The target was the SUF system Fe-S cluster assembly protein from bacteria.

Target sequence: MDTGKIKEQIIEQIQTIYDPEIPVDIWELGLIYDIDVKEDGSVILLMTLTSPACPVAESLPMEVQEKVIGLAGVTDVDLRLVWDPPWSKERMSDEAKLALDMF

Starting nanobody, numbered sequentially along the chain: QVQLQESGGGLVQAGGSLRLSCAASGSISDYNAVTWYRQAPGKQREWVATMYSVGIIKYASSVEGRFTLSRDNAKNTVYLQMNSLKPEDTAVYYCNLRGLLSEYWGQGTQVTVSS

Co-folded model of the target and the binder:
């Protein structure tokens, strides 16, 4: 099994998912803290939200899980929502910061 | 805090059927996924099947077509119907309930398939 290839495909799927309040995909936004692809194709995925009071606290993680479940070679998806460290704007990519005129 | 209780295991002849139950002390619809794993003596724990809250069900290739997951939300119970059982299905079967912030395991139920 090529876990690195699967991880790249997971990232590609995540890049299609956008935050409803900030117009960048959630990968560039820095919401994904870790992706662990095991040799049996199981995936542990750690993500956060821009705040604990985010109105999409259920729907956004569910969208991520659904897209990752659909990938070839993925057997099981364990998606976890984490609050430590809390998300901040500094976690955004330089490209995303430029697109949002934050420099 | 949720407690899980597996039941329905036992001894069965090859080609036979068993239905495992995983009863939760709380609402299972509040969680992302309910998963069955199994572990035979001396082997690593093996993923069997997962039912996601959105209705997607995935099976390990070794059991697909023979095993079926279902649930009864009113009883907070998940079922694993196991048909056409083979000796290699012999294991302790564990129920696992996962949410975004929590995970719970049952104690396991023994399934033994004799030839």
């Amino acid at each position: 099994m090529d876990t690195g290839k699967i991880k790249e495909q997971i990232i590609e799927q995540i890049q299609t998912i956008y935050d409803p309040e900030i117009p960048v995909d959630i990968w560039e936004l820095g919401l994904i803290y870790d992706i662990d692809v095991k040799e049996d194709g199981s995936v542990i995925l750690l993500m956060t939200l821009t705040s604990p009071a985010c109105p999409v606290a259920e729907s956004l993680p569910m969208e991520v899980q659904e897209k990752v479940i659909g990938l070839a070679g993925v057997t099981d998806v364990d998606l976890r929502l984490v609050w430590d460290p809390p998300w901040s704007k500094e976690r955004m990519s330089d490209e995303a910061k430029l697109a949002l005129d934050m420099f | 805090q949720v407690q899980l209780q597996e039941s329905g295991g036992g001894l069965v002849q090859a080609g036979g059927s068993l239905r495992l139950s995983c009863a939760a002390s709380g609402s299972i619809s509040d969680y992302n996924a309910v998963t069955w794993y199994r572990q035979a003596p001396g082997k690593q724990r093996e993923w069997v099947a997962t039912m996601y809250s959105v209705g997607i069900i995935k099976y390990a290739s070794s059991v697909e077509g023979r095993f079926t997951l279902s649930r009864d939300n009113a009883k907070n119970t998940v079922y694993l119907q196991m048909n056409s059982l083979k000796p290699e299905d012999t294991a302790v079967y564990y129920c696992n309930l996962r949410g975004l912030l929590s995970e719970y395991w049952g104690q396991g139920t023994q399934v033994t398939v004799s030839s």

All structures and binding outcomes here were predicted, with no affinity measurements behind them.

The first candidate carried L100F in the nanobody's CDR3. Leu100 had rested against target Pro61, Leu79 and Leu81, with a backbone-to-backbone hydrogen bond to Leu81. The calculation strongly favored the substitution, and this became the parent sequence. Phe100 kept those contacts and added target Met62, while binder Leu101 reached target Trp83. The larger ring probably covered this nonpolar patch more fully.

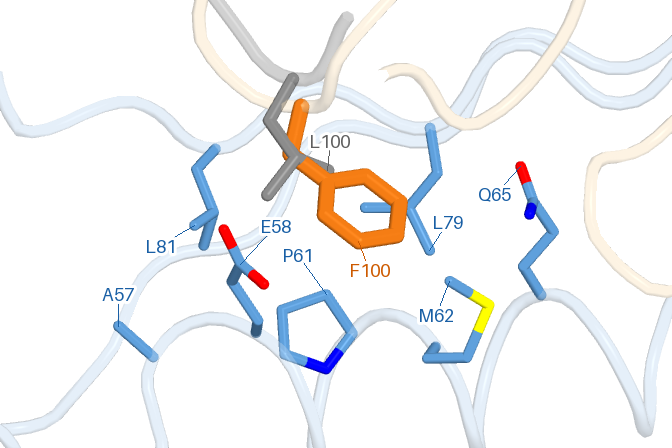
L100F near target Pro61, Met62, Leu79 and Leu81, with the old side chain gray, the new one orange and target residues blue. Here and below, any dashes link polar atoms that lie close in one sampled model; only those that persist from model to model count as bonds in the text.

Y52W, K58R and F100Y came next. In CDR2, Tyr52 had touched target Gln65, Ile69 and Val77 and hydrogen-bonded to the backbone of Thr75 and Val77, while Lys58 had bonded to the target backbone at Ile69 and Val74. Phe100 had covered the nonpolar patch. This candidate was expected to be a much weaker binder. No reliable pose emerged, so contacts could not explain the loss.

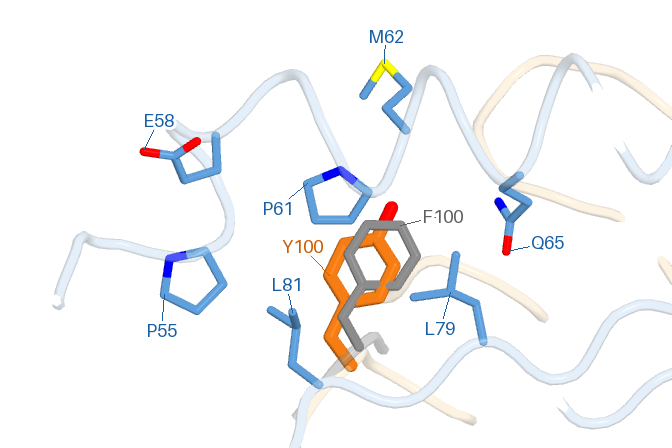
F100Y beside target Pro61, Met62, Leu79 and Leu81.

G99S altered a CDR3 glycine that had only grazed target Leu79. Predicted binding was essentially unchanged, and the parent sequence stayed. Ser99 made the same marginal contact, and binder Leu101 lost target Trp83, suggesting that this peripheral contact mattered little.

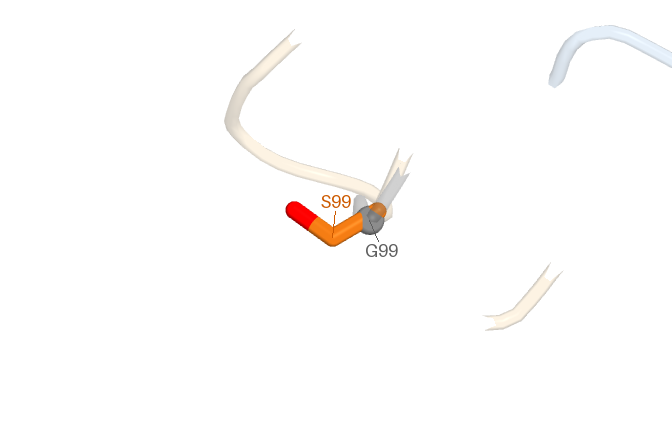
G99S, with no target residue close enough to be drawn.

Y52T and F100W replaced the binder's rings against target Ile69 and Met62, respectively. The modelled interaction got much weaker. Trp100 hydrogen-bonded to target Glu58 and still covered much of the patch, but Thr52 retained only target Ile69. Among other shifts, binder Tyr37 lost its hydrogen bond to target Asp76. Losing the ring at position 52 and its bonds to the target backbone may have outweighed the gains.

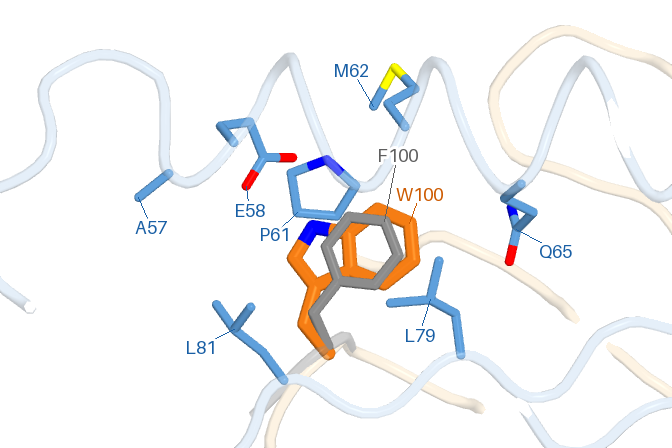
F100W among target Glu58, Pro61, Met62, Gln65 and Leu79.

Another candidate combined N32W, I56S and F100G. Asn32 in CDR1 had skimmed target Met62 and Gln65, Ile56 in CDR2 had leaned on target Ile69, and Phe100 had occupied the nonpolar patch. The set was predicted to impair binding severely. Its placement was uncertain, though removing the Phe100 side chain was a plausible contributor.

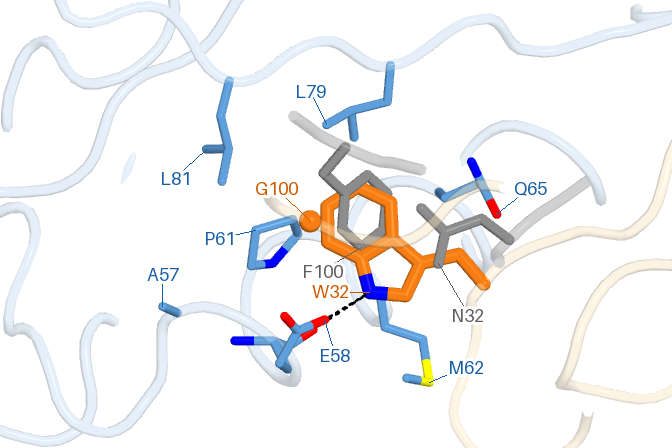
F100G and N32W near target Pro61, Met62, Gln65 and Leu79.

V34L changed a CDR1 residue with no lasting target contact, and F100P accompanied it at the residue whose backbone bonded to target Leu81. The pair was heavily disfavored by the calculation, which found no dependable pose. Proline lacks both an aromatic ring and a backbone NH, so it may have disturbed packing and backbone pairing together.

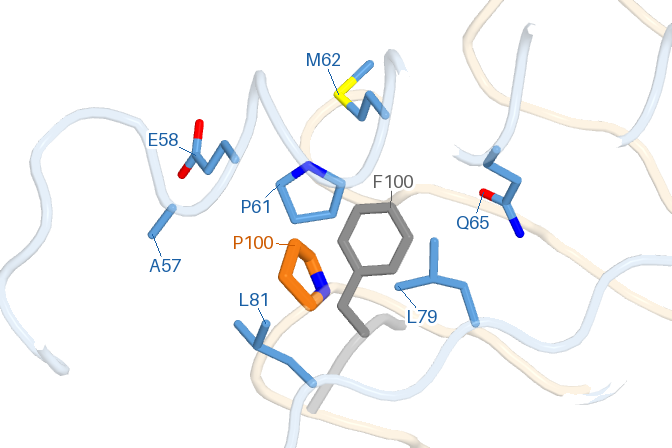
F100P beside target Pro61, Met62, Leu79 and Leu81.

I56L exchanged the binder isoleucine lying against target Ile69 for its isomer. It was expected neither to help nor to hurt, and was not carried forward. Leu56 met the same target residue, so the exact branching seemed unimportant in this setting.

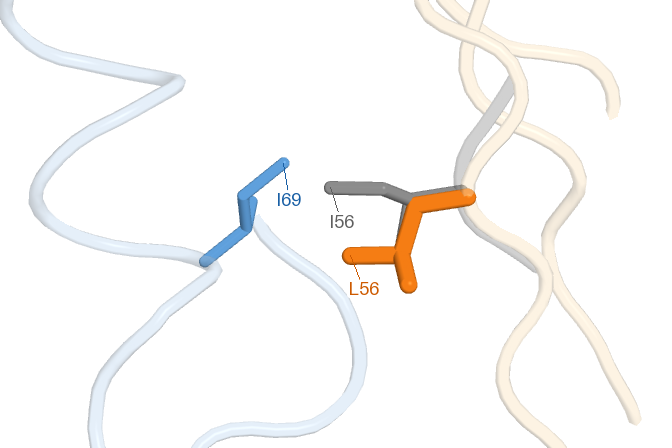
I56L next to target Ile69.

N32W was then paired with I57L. Binder Asn32 had lightly brushed target Met62 and Gln65, whereas binder Ile57 had no consistent partner. A far weaker binder was predicted, with no trustworthy pose. Tryptophan might have crowded the target helix, although an effect of Leu57 on CDR2 could not be excluded.

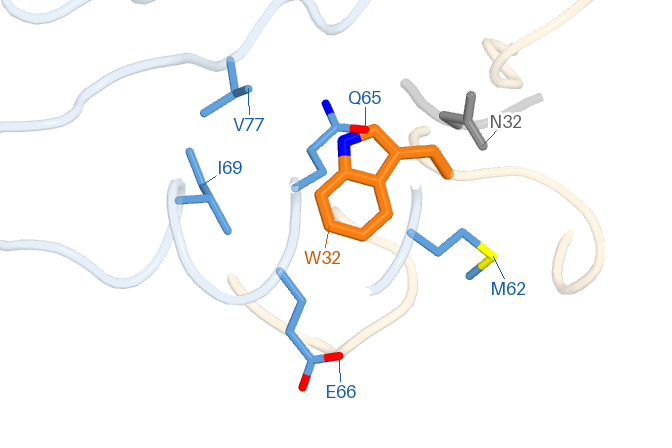
N32W near target Met62, Gln65, Glu66 and Ile69.

N32F and T50D changed that same asparagine and a CDR2 threonine that had hydrogen-bonded to target Asp76. Together they were expected to hurt greatly. The complex could not be modelled with confidence. Repulsion between binder Asp50 and target Asp76 was one possible cause, and bulk at position 32 another.

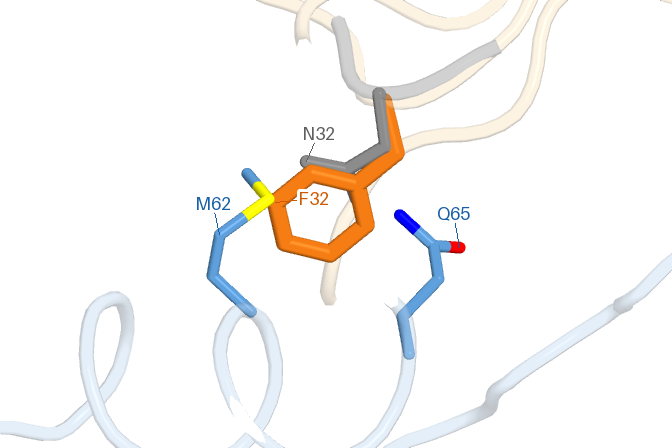
N32F, laid onto the parent sequence's pose, near target Met62 and Gln65.

I56S and K58R altered two CDR2 contacts, Ile56 against target Ile69 and Lys58 with the target backbone at Ile69 and Val74. The modelled interaction got weaker. Ser56 scarcely reached Ile69, while Arg58 kept the bond to Ile69 but lost both the Val74 bond and lysine's packing on target Thr75. Arginine's broad tip probably fitted these backbone oxygens less well, but either substitution could have contributed.

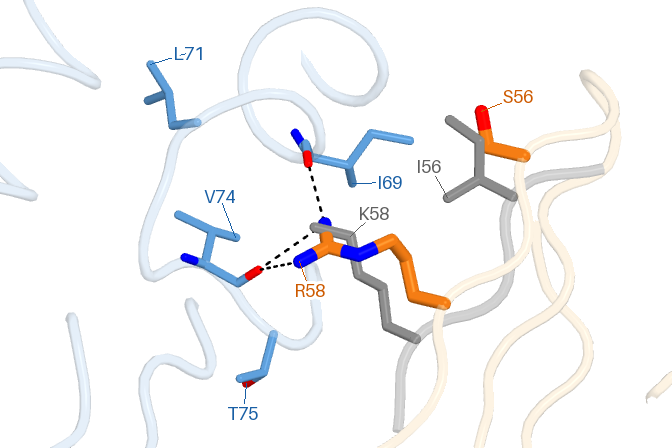
K58R and I56S with target Ile69, Leu71, Val74 and Thr75.

N32V and Y52W followed. Binder Asn32 had sat at the fringe of target Met62 and Gln65, and binder Tyr52 had lain across target Gln65, Ile69 and Val77. The pair was predicted to improve binding and entered the parent sequence. Val32 remained marginal. Trp52 added packing on target Asp76 and kept the bond to the Val77 backbone, though not to Thr75, and binder Phe100 lost its packing on target Leu81. The broader ring may have supplied the gain, but neither substitution was tested alone.

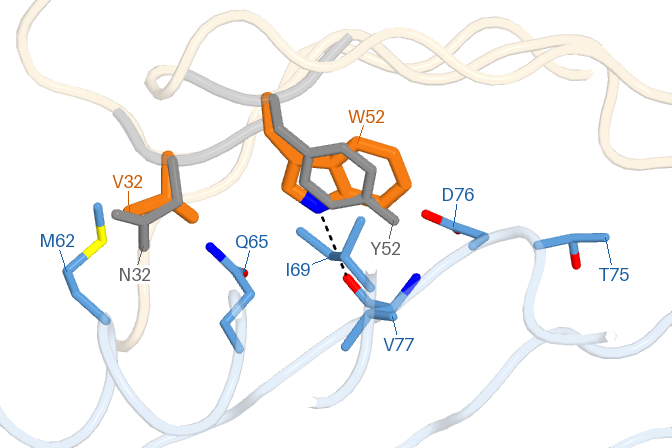
Y52W and N32V near target Gln65, Ile69, Asp76 and Val77.

The next candidate carried V54T, I56T and L101I, at residues that had rested on target Glu66, Ile69 and Leu81, respectively. It was expected to be a stronger binder and became the parent sequence. Thr54 kept the packing on Glu66 and added a hydrogen bond to it, while Thr56 and Ile101 made only glancing contact with their partners. Offering a hydroxyl to the carboxylate was a plausible benefit, though its share was not isolated.

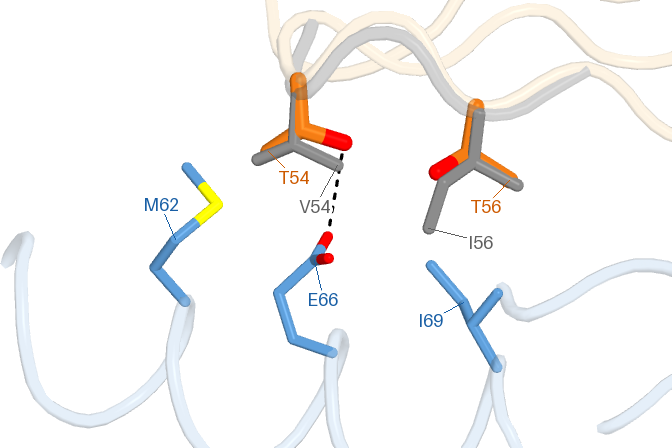
V54T and I56T beside target Met62, Glu66 and Ile69.

V32W and K58R replaced a valine just within reach of target Gln65 and the lysine bonded to the target backbone at Ile69 and Val74. The calculation strongly disfavored this candidate. It gave no reliable contacts to interpret, but both tryptophan at 32 and arginine at 58 had appeared in earlier disfavored combinations.

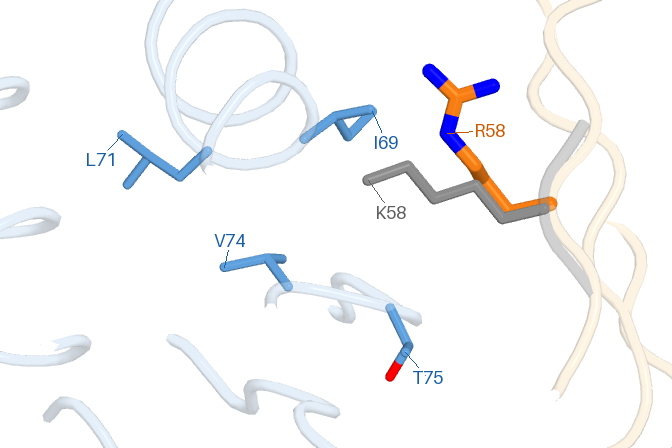
K58R, laid onto the parent sequence's pose, near target Ile69, Val74 and Thr75.

T56V and G99L changed binder residues that had hardly met target Ile69 and Leu79, respectively. The modelled interaction got far weaker, and the pose was unresolved. Because position 56 had already accommodated isoleucine, leucine and threonine, Leu99 seemed the likelier cause, perhaps by distorting CDR3 just before Phe100.

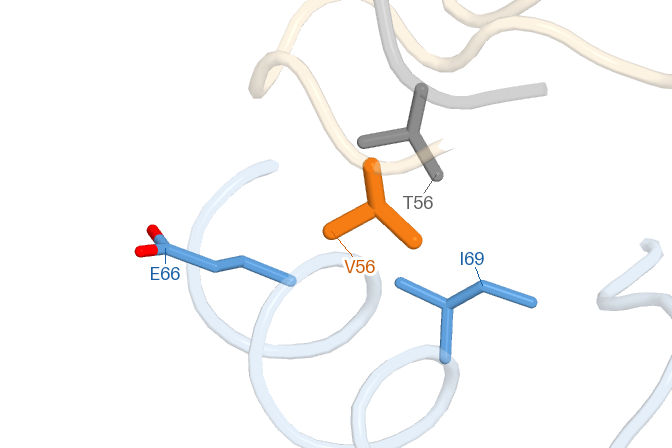
T56V near target Glu66 and Ile69.

F100L restored the original leucine where phenylalanine had contacted target Pro61, Met62, Leu79 and Leu81. The reversal was predicted to impair binding. Leu100 retained Pro61 and Leu81, including the backbone bond, but lost Met62 and Leu79. This single substitution supported the idea that the ring's wider coverage mattered.

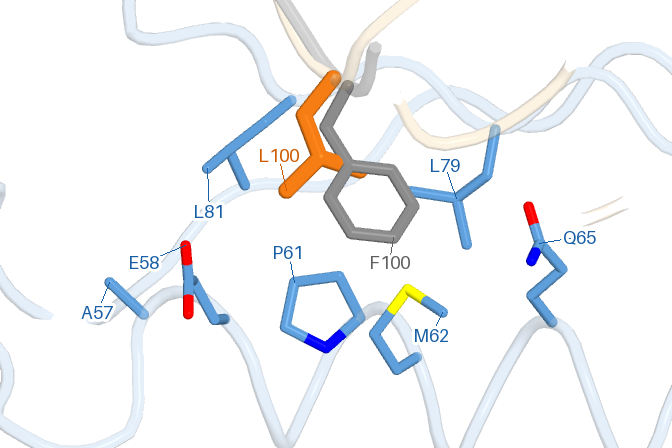
F100L among target Pro61, Met62, Leu79 and Leu81.

K58R was then combined with F100L, changing both the lysine that held the target backbone and the ring on the nonpolar patch. This candidate was expected to be a much weaker binder and had no convincing pose. The loss exceeded that for F100L alone, implying an added cost from Arg58.

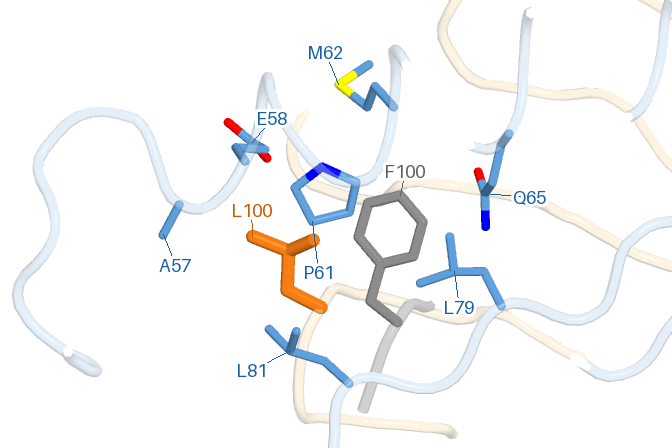
F100L in the double substitution, near target Pro61, Met62, Leu79 and Leu81.

V32N, T56L and I101L altered residues in faint contact with target Gln65, Ile69 and Leu81, respectively. The combination was expected to hurt substantially. Binder Asn32 hydrogen-bonded to Gln65 and both leucines packed against their partners, but binder Thr54 lost its hydrogen bond to target Glu66. That loss may have mattered, although the contacts did not readily explain so large a drop.

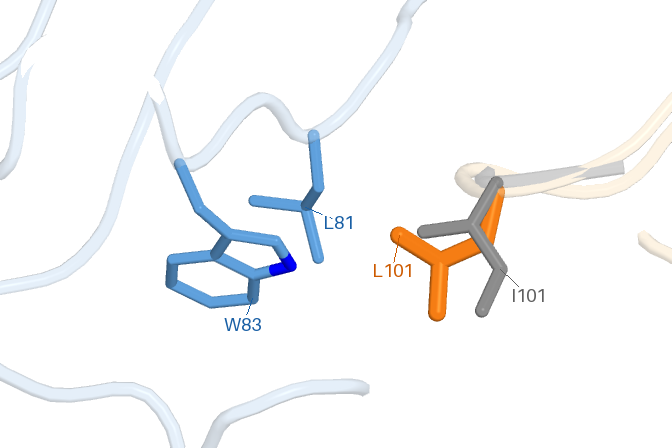
I101L beside target Leu81 and Trp83.

The best design overall carried N32V, Y52W, V54T, I56T, L100F and L101I. It had a confidently modelled interface and was expected to be a much stronger binder than the starting nanobody.

Final sequence: QVQLQESGGGLVQAGGSLRLSCAASGSISDYVAVTWYRQAPGKQREWVATMWSTGTIKYASSVEGRFTLSRDNAKNTVYLQMNSLKPEDTAVYYCNLRGFISEYWGQGTQVTVSS

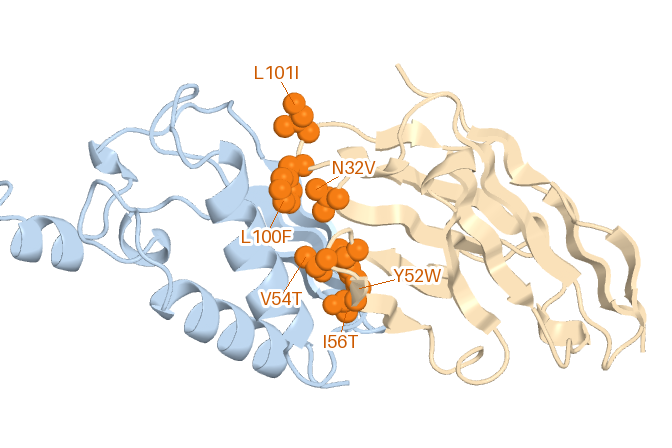
The final complex, with the target pale blue, the binder pale orange and side chains that differ from the start as orange spheres.

For this target, the predictions favored a binder with phenylalanine at 100, covering target Pro61, Met62, Leu79 and Leu81 while pairing with the Leu81 backbone. In CDR2 they favored a large aromatic at 52 that could bond to the target's Val77 backbone, lysine at 58 for the target backbone at Ile69 and Val74, and probably a small hydrogen-bond donor at 54 facing target Glu66. Binder Trp47 and Thr50 met target Asp76, and binder Arg98 formed salt bridges with target Asp76 and Asp78, although Trp47 and Arg98 were never varied. Binder Glu103 remained near the like-charged target Asp78, a possible but untested liability.

The calculation disfavored every candidate that replaced binder Phe100. It also disfavored those with an aromatic at 32, aspartate at 50, threonine at 52, serine at 56, arginine at 58 or leucine at 99, though these appeared only in combinations. Extra contacts at binder positions 32, 56 and 101 did not by themselves ensure stronger predicted binding.